# Antibody Fv variants against a bacterial DUF2555 domain-containing protein

Target sequence: MTAIEMSKRNHIPNLTTEEVEELALRLESDDYRNPFDGLQDWHFLRAIAFQRPELVEPYIHLLDLEAYDEA

Starting Fv (H: heavy, L: light, each chain numbered sequentially): VH: EVQLVESGGGLVQPGGSLRLSCAASGFTFSDYIMNWVRQAPGKGLEWVGEIYGFLDLVTTHYAESVKGRFTISRDDSKNSLYLQMNSLKTEDTAVYYCARGPPTVKKKSSDEPRAMPWGQGTTVTVSS VL: DIVMTQTPLSLSVTPGQPASISCKSSQSPLYSGGSRRLNWVLQKPGQSPQRLIYEVSKRISGVPDRFSGSGSGTDFTLKISRVEAEDVGVYYCMQSFLQWTFGQGTKLEIK

Co-folded model of the target and the binder:
Amino acid sequence: MTAIEMSKRNHIPNLTTEEVEELALRLESDDYRNPFDGLQDWHFLRAIAFQRPELVEPYIHLLDLEAYDEA
Amino acid sequence: EVQLVESGGGLVQPGGSLRLSCAASGFTFSDYIMNWVRQAPGKGLEWVGEIYGFLDLVTTHYAESVKGRFTISRDDSKNSLYLQMNSLKTEDTAVYYCARGPPTVKKKSSDEPRAMPWGQGTTVTVSS
Amino acid sequence: DIVMTQTPLSLSVTPGQPASISCKSSQSPLYSGGSRRLNWVLQKPGQSPQRLIYEVSKRISGVPDRFSGSGSGTDFTLKISRVEAEDVGVYYCMQSFLQWTFGQGTKLEIK
């Protein structure tokens, strides 16, 4: 949902640790039906890391590889 | 051939404004993160910020030294990157480069997406 | 934020001799998380910077094999096995995880 995804990006200052954990779990499982959704989640985690690095610190390893380059 | 060409540099007084442009060619511009990097006279390189599009969203990030004063934008239909600089200070005096960052979409595993081409730079002088 | 510290800042080398440049990153949580986004960039006199090495040790196509990168953790090294006149310029280590951070640069000159 484009509107929901836009809402997530506009609310980075208000994200909770639980919401970031759910994002990280989706990325870790890599169980996306649509590969485009995986790329969206990766870019969202990257955007969070710029603004609120403390929330991403436990999951920084999910950003170490280009998520769209490798199987 | 990949080319990046900066323009718009000049002499401006402290507190003034200036808009830089970067014209891109030879690659699919919309597929890449684009960056501004600057180099003060006789000094090293300093990252200014990045911009990329994903879906209909445009995402920007800035170095703390320029946050709130500089705005990066892009026009993918014109293959162009922009840097609006407001409230300029003497420490903003530098050569400003645009540089291509990593892709935001899947690319074949090759060296071309990793080349990180830079433009020739455009000089901004902030002086009374 | 991450700080990249290069040594030496200046290096004068006889042609055909080896050169070695050290780069140390601070212990930033974001960078110390094992990022392999460590690069070496060369700015030749009067030219724009160009990437030589990515992912610590991988050469960009066309970069001679006399250039080699190595390192792990926070300590990284660029070696030139036999310096040539075309190698003159300023070498920067650069981390590209999120924001880009550059070392101070190492000026390489021919003696």
């Amino acid at each position: 949902m484009t509107a929901i995804e836009m809402s997530k990006r506009n609310h980075i200052p208000n994200l909770t640790t639980e919401e970031v954990e759910e994002l990280a779990l989706r990325l870790e499982s890599d169980d996306y039906r649509n590969p485009f959704d995986g790329l969206q989640d990766w870019h969202f985690l990257r955007a969070i890391a710029f603004q609120r690095p403390e929330l991403v610190e436990p999951y920084i390893h999910l950003l170490d590889l280009e998520a769209y380059d490798e199987a | 051939e990949v080319q990046l060409v900066e323009s718009g540099g000049g002499l401006v007084q402290p507190g003034g404004s200036l808009r830089l442009s970067c014209a891109a060619s030879g690659f699919t511009f919309s597929d890449y993160i684009m960056n501004w990097v600057r180099q003060a006279p006789g000094k090293g390189l300093e990252w200014v910020g990045e911009i990329y599009g994903f879906l209909d969203l445009v995402t920007t990030h800035y170095a703390e030294s320029v946050k709130g004063r500089f705005t990066i934008s892009r026009d993918d239909s014109k293959n162009s990157l922009y840097l609006q600089m407001n409230s300029l200070k003497t420490e903003d005096t530098a050569v400003y480069y645009c540089a291509r960052g990593p892709p935001t979409v899947k690319k074949k595993s090759s060296d071309e997406p990793r080349a990180m081409p830079w433009g020739q730079g455009t000089t901004v002088t902030v002086s009374s | 934020d991450i700080v990249m510290t290069q040594t030496p800042l200046s290096l004068s080398v006889t042609p055909g001799q080896p050169a070695s440049i050290s780069c140390k990153s601070s212990q930033s949580p974001l960078y110390s998380g094992g990022s392999r986004r460590l690069n070496w960039v060369l700015q030749k006199p009067g030219q724009s910077p160009q990437r030589l090495i990515y992912e610590v040790s991988k050469r960009i196509s066309g970069v001679p094999d006399r250039f080699s990168g190595s390192g792990s953790g926070t300590d990284f090294t660029l070696k030139i096995s036999r310096v040539e006149a075309e190698d003159v310029g300023v070498y920067y280590c650069m981390q590209s995880f999120l924001q880009w951070t550059f070392g101070q640069g190492t000026k390489l000159e021919i003696k």

Every structure here is computed, and every binding outcome is inferred from those predictions rather than measured.

## The light-chain loops

Round 1 pairs L:Leu30→Gln with L:Leu98→Asp, and the variant is predicted to bind far less tightly than the starting design. L:Leu30 has no steady target contact, whereas L:Leu98, in CDR-L3, rests against target Arg46, Ala49 and Phe50. The variant cannot be placed reliably on the target. Burying a carboxylate in a largely nonpolar patch is a plausible cause, though this round cannot separate the substitutions. The starting design remains the current lead.

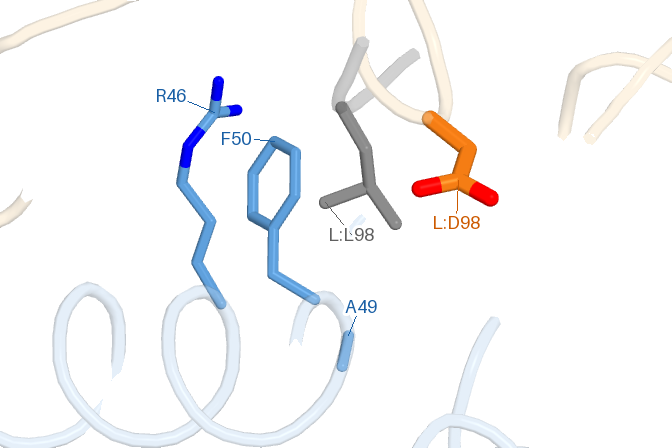
L:Leu98→Asp laid onto the earlier pose, with the old side chain gray, the new one orange, and target Arg46, Ala49 and Phe50 blue. Only one of the repeated predictions is pictured each time, with dashes for its possible hydrogen bonds; the description keeps to bonds found in a majority of the models.

Round 2, L:Gly33→His: no real change in predicted binding. The CDR-L1 glycine only grazes target Asp64, while histidine reaches target Ile60. The added contact brings no clear benefit, and the substitution is not kept.

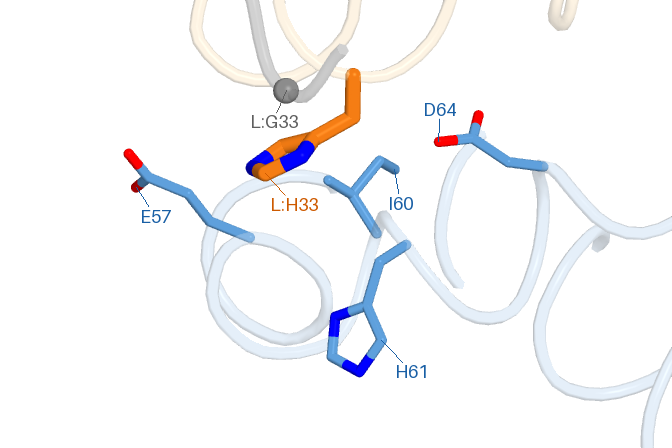
L:Gly33→His beside target Glu57, Ile60, His61 and Asp64.

With L:Gly34→Asn in round 3, predicted affinity is neither clearly gained nor lost. This neighboring glycine has no steady partner, and the asparagine meets target Ile60 in a shifted pose. Extra contact with Ile60 again seems to count for little, and glycine stays.

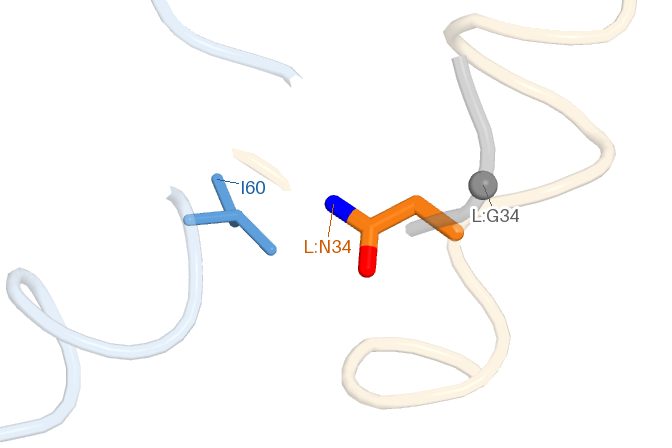
L:Gly34→Asn near target Ile60, with the old binder laid onto the new pose.

## Around target Arg46 and Phe50

In round 4, the binder bearing H:Glu50→Val is expected to hold the target less well than the current lead. The CDR-H2 glutamate forms a salt bridge with target Arg46 and lies against target Phe50. Valine is short and uncharged, so it cannot make that bridge. This probably explains the loss, although the variant's placement is uncertain.

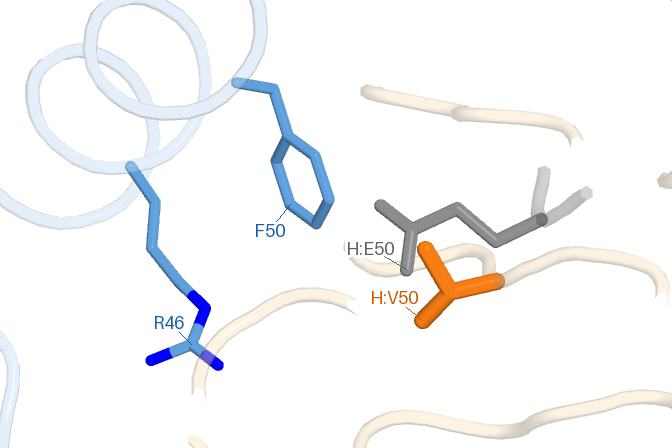
H:Glu50→Val with target Arg46 and Phe50.

Round 5 combines H:Thr104→Arg and L:Phe97→Tyr, and the modelled complex is less tight than the current lead's. H:Thr104, in CDR-H3, sits against target His43, and L:Phe97, in CDR-L3, covers target Ile60 and Leu63. No dependable pose emerges for the variant. Arginine may crowd the histidine, or the tyrosine hydroxyl may fit poorly among aliphatic side chains, but neither is tested alone.

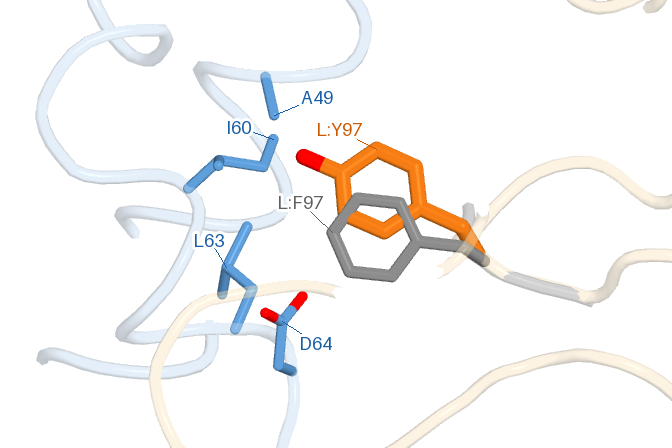
L:Phe97→Tyr laid onto the earlier pose, with target Ala49, Ile60, Leu63 and Asp64.

Round 6, L:Leu98→Asp alone: a far worse predicted binder. Leucine's packing against target Arg46, Ala49 and Phe50 again gives way to an uncertain pose, so this substitution is enough to produce a loss like that of round 1. A nearby arginine does not guarantee a good site for an acid. Aspartate likely gives up nonpolar contact and pays a high price for shedding its water.

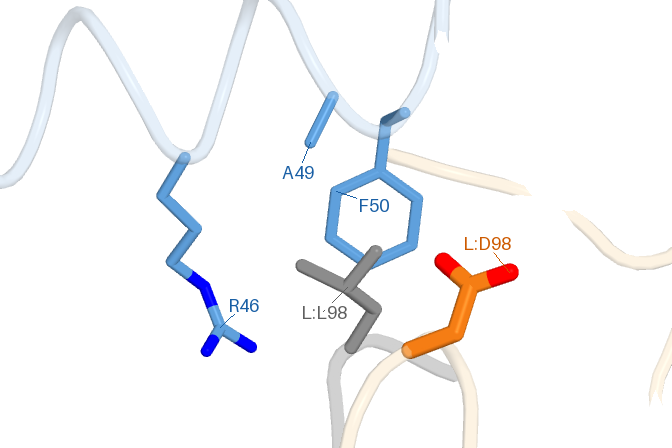
L:Leu98→Asp laid onto the earlier pose, with target Arg46, Ala49 and Phe50.

As a result of H:Glu50→Arg and H:Lys107→Arg in round 7, much predicted affinity is lost. H:Lys107, in CDR-H3, has no steady target contact and its replacement keeps the charge. Suspicion therefore falls on H:Arg50, which would face target Arg46 with a like charge in place of a salt bridge. The variant has no reliable pose to confirm this.

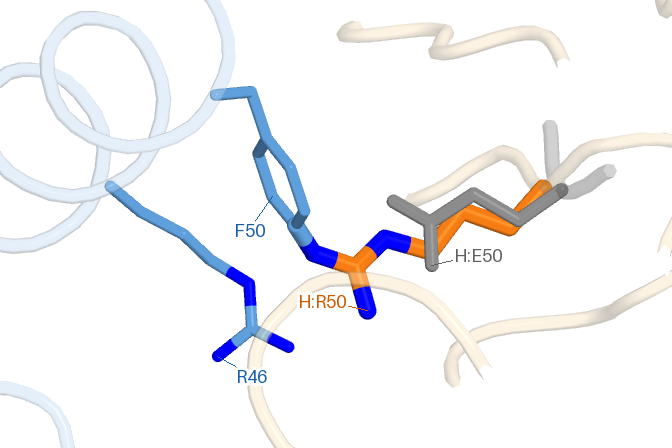
H:Glu50→Arg with target Arg46 and Phe50.

In round 8, the binder bearing H:Glu50→Tyr is predicted to stick far worse than the current lead. An aromatic ring might seem a good neighbor for target Phe50, yet no convincing complex results. Valine, arginine and tyrosine differ widely but all lack the negative charge, which suggests that pairing with target Arg46 is this position's main job.

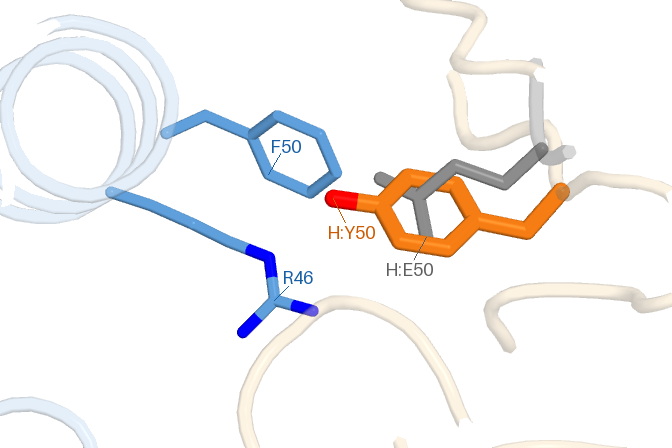
H:Glu50→Tyr with target Arg46 and Phe50.

## CDR-H2 and the edges of the interface

Round 9 makes H:Leu55→Gly and L:Gln99→Leu, and the variant is predicted to bind about as tightly as the current lead. In CDR-H2, glycine gives up most of leucine's contact with target Phe36. In CDR-L3, old and new residues both just brush target Phe50. Elsewhere, L:Glu55 comes close to the like-charged target Glu66. Opposing effects could be cancelling, and neither substitution is kept from this round.

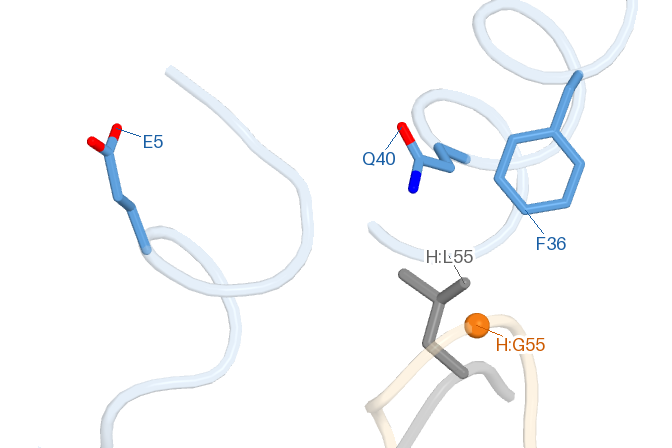
H:Leu55→Gly near target Glu5, Phe36 and Gln40.

Round 10, H:Tyr52→Asp with H:Arg114→Lys: a better predicted binder. The CDR-H2 tyrosine leans on target His43, whereas aspartate hydrogen-bonds to it and brings another negative charge near target Arg46. In CDR-H3, arginine skims target Glu66 and Asp69, and lysine skims only Glu66. H:Leu57 also gains contact with target Gln40. The aspartate looks the likelier contributor, though it is not isolated. Both substitutions enter the current lead.

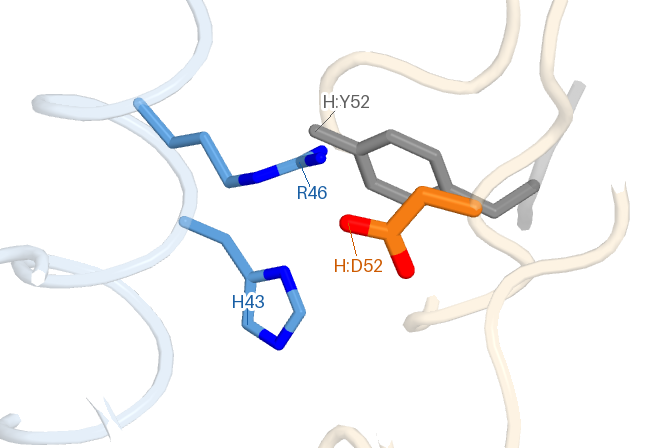
H:Tyr52→Asp with target His43 and Arg46.

With H:Pro113→Ile in round 11, computed affinity stays about level. The CDR-H3 proline has no steady partner, and isoleucine only just reaches target Glu66. The position appears peripheral, and proline is retained.

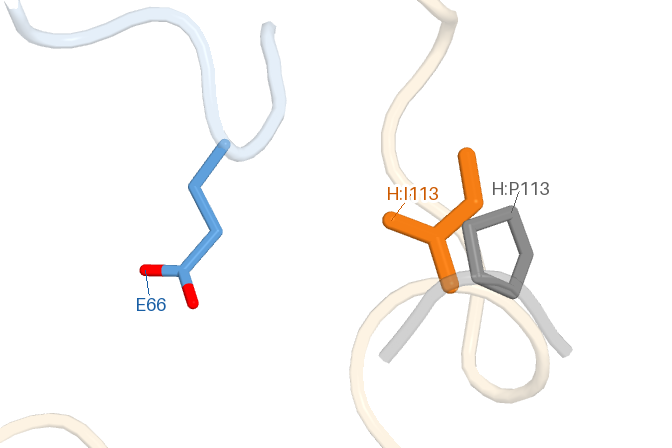
H:Pro113→Ile near target Glu66.

## The light chain, from target Phe50 to the acidic tail

In round 12, the binder bearing L:Gln99→Pro is expected to stick far worse than the current lead. Glutamine hardly meets target Phe50, so its contacts do not explain the loss, and the variant has no trustworthy pose. Proline restricts the backbone and removes an amide hydrogen, which may distort the loop that presents L:Phe97 and L:Leu98.

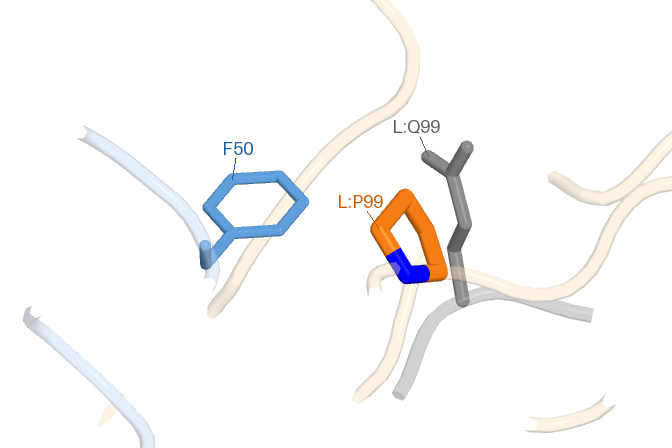
L:Gln99→Pro beside target Phe50.

Round 13 pairs L:Arg36→Asp with L:Gln99→Met, and the modelled complex is about as tight as the current lead's. CDR-L1 loses arginine's faint contact with target Asp64, while methionine settles against target Phe50. H:Lys108 gains a salt bridge to target Glu70, and L:Tyr31 leaves target Ile60. Neither substitution is kept. With leucine and methionine both tolerated in place of L:Gln99, a backbone effect becomes the likelier explanation for round 12.

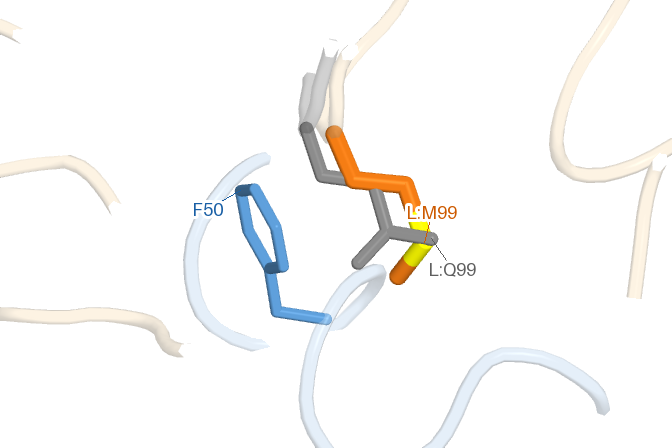
L:Gln99→Met beside target Phe50.

Round 14, L:Glu55→His with L:Phe97→His: a worse predicted binder. In CDR-L2, L:His55 exchanges a marginal contact with target Glu66 for packing and a hydrogen bond with target Glu70. L:His97 only grazes target Arg46 and Ile60, where phenylalanine covers Ile60 and Leu63. The lost hydrophobic packing may outweigh the new polar contact. That would agree with round 5, though both rounds carry a second substitution.

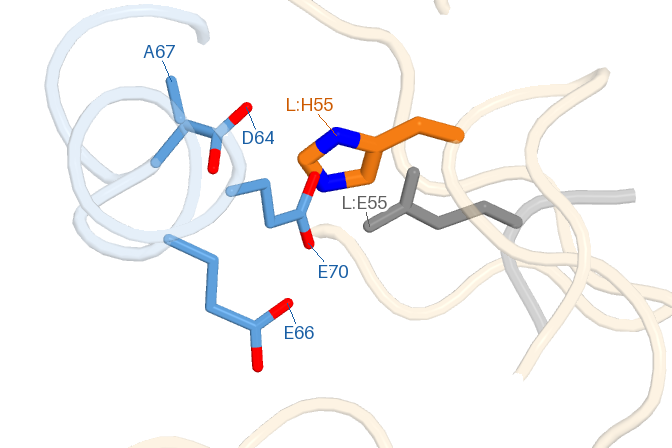
L:Glu55→His with target Asp64, Glu66, Ala67 and Glu70.

## Packing by CDR-H3, CDR-L3 and CDR-H2

As a result of H:Lys106→Pro in round 15, predicted affinity is gained. The CDR-H3 lysine lies against target Tyr68, and proline meets target Leu65 as the pose shifts. Framework residue H:His61 gains contact with target Ala47 and H:Thr104 forms a backbone hydrogen bond to target His43, while H:Phe54 leaves target Phe36. Proline may steady a useful loop shape here. It joins the current lead.

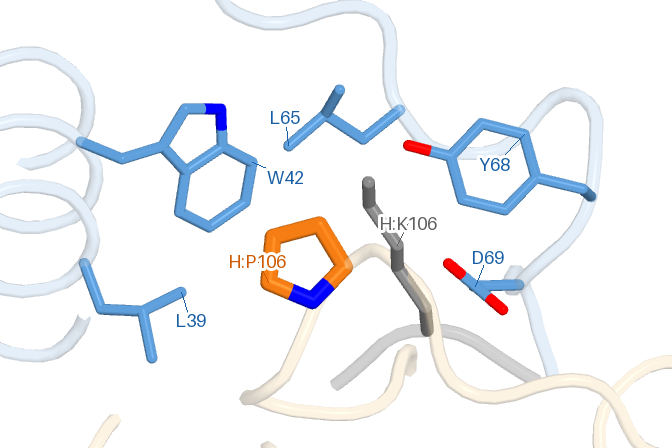
H:Lys106→Pro with target Leu39, Trp42, Leu65, Tyr68 and Asp69.

In round 16, the binder bearing L:Leu98→Phe is predicted to hold the target far less well than the current lead. The ring keeps leucine's contacts with target Ala49 and Phe50, loses Arg46, and reaches Ile60 and Leu63. The pose shifts, bringing L:Phe97 against target Asp64. H:Asp52 loses its packing with target His43 and the salt bridge it has by now formed with target Arg46, and H:His61 leaves target Ala47. The bulkier side chain seems to win local contact by displacing the heavy chain.

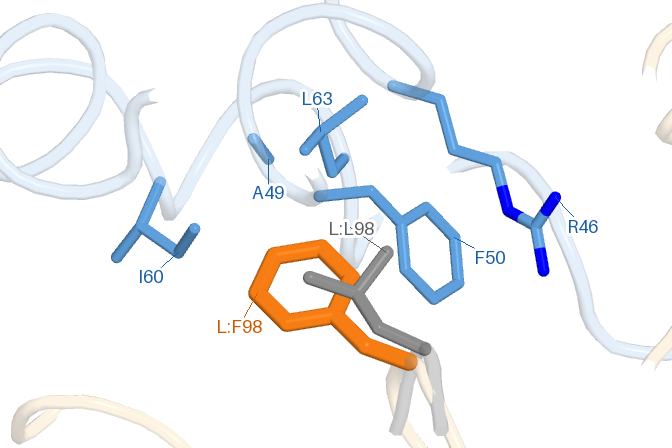
L:Leu98→Phe with target Arg46, Ala49, Phe50, Ile60 and Leu63.

Round 17 makes H:Leu55→Gly alone, and the variant is predicted to bind more tightly than the current lead. Leucine now rests on target Gln40, while glycine only brushes Phe36 and Gln40. Its neighbor H:Phe54 regains target Phe36 and makes a backbone hydrogen bond to Gln40. H:Trp47 meets target Phe50, and H:Pro106 leaves target Leu65. Glycine may let CDR-H2 settle closer, and it is kept. The same substitution is part of a neutral pair in round 9, so either L:Gln99→Leu masks the benefit there or the benefit depends on the substitutions adopted since.

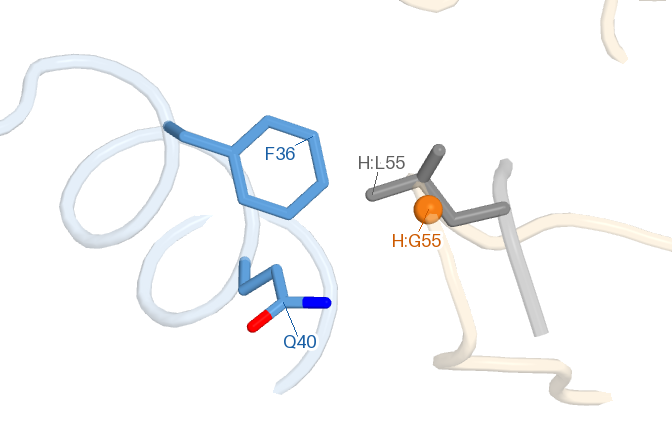
H:Leu55→Gly with target Phe36 and Gln40.

## The whole interface

The best design in the series carries H:Tyr52→Asp, H:Leu55→Gly, H:Lys106→Pro and H:Arg114→Lys. It is predicted to bind far better than the start, and its interface is modelled with confidence.

Final Fv: VH: EVQLVESGGGLVQPGGSLRLSCAASGFTFSDYIMNWVRQAPGKGLEWVGEIDGFGDLVTTHYAESVKGRFTISRDDSKNSLYLQMNSLKTEDTAVYYCARGPPTVPKKSSDEPKAMPWGQGTTVTVSS VL: DIVMTQTPLSLSVTPGQPASISCKSSQSPLYSGGSRRLNWVLQKPGQSPQRLIYEVSKRISGVPDRFSGSGSGTDFTLKISRVEAEDVGVYYCMQSFLQWTFGQGTKLEIK

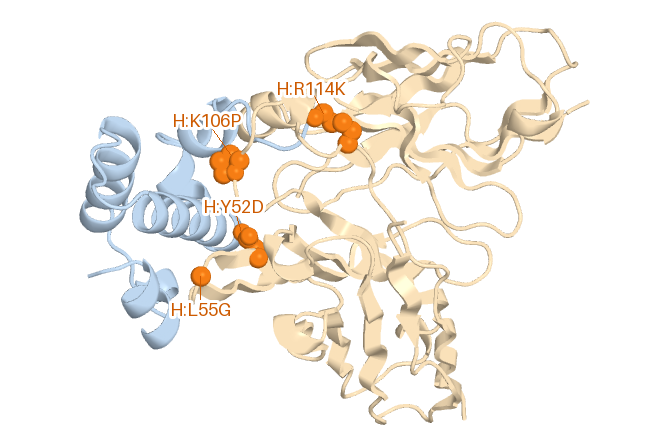
The final complex, with the target pale blue, the binder pale orange, and side chains that differ from the start as orange spheres.

The predictions favor acidic side chains facing target Arg46. H:Glu50 and H:Asp52 both form salt bridges with it, while H:Asp52 and the H:Thr104 backbone hydrogen-bond to target His43. Toward the target's acidic tail the charges reverse, with L:Arg37 pairing with Asp64 and Asp69.

Around these polar contacts, the models favor well-fitted hydrophobic side chains: L:Leu98 against target Arg46, Ala49 and Phe50, and probably L:Phe97 against target Ile60 and Leu63. H:Phe54 and H:Leu57 cover the helix around target Gln40, and H:Trp47 and H:His61 meet target Phe50, though none of these is varied. H:Gly55 and H:Pro106 appear to help by positioning their neighbors.

The predictions argue against removing the charge of H:Glu50, replacing L:Leu98 with an acid or a larger ring, and putting proline in place of L:Gln99. More tentatively, they disfavor a more polar ring in place of L:Phe97. Extra contacts at the rim bring little predicted gain.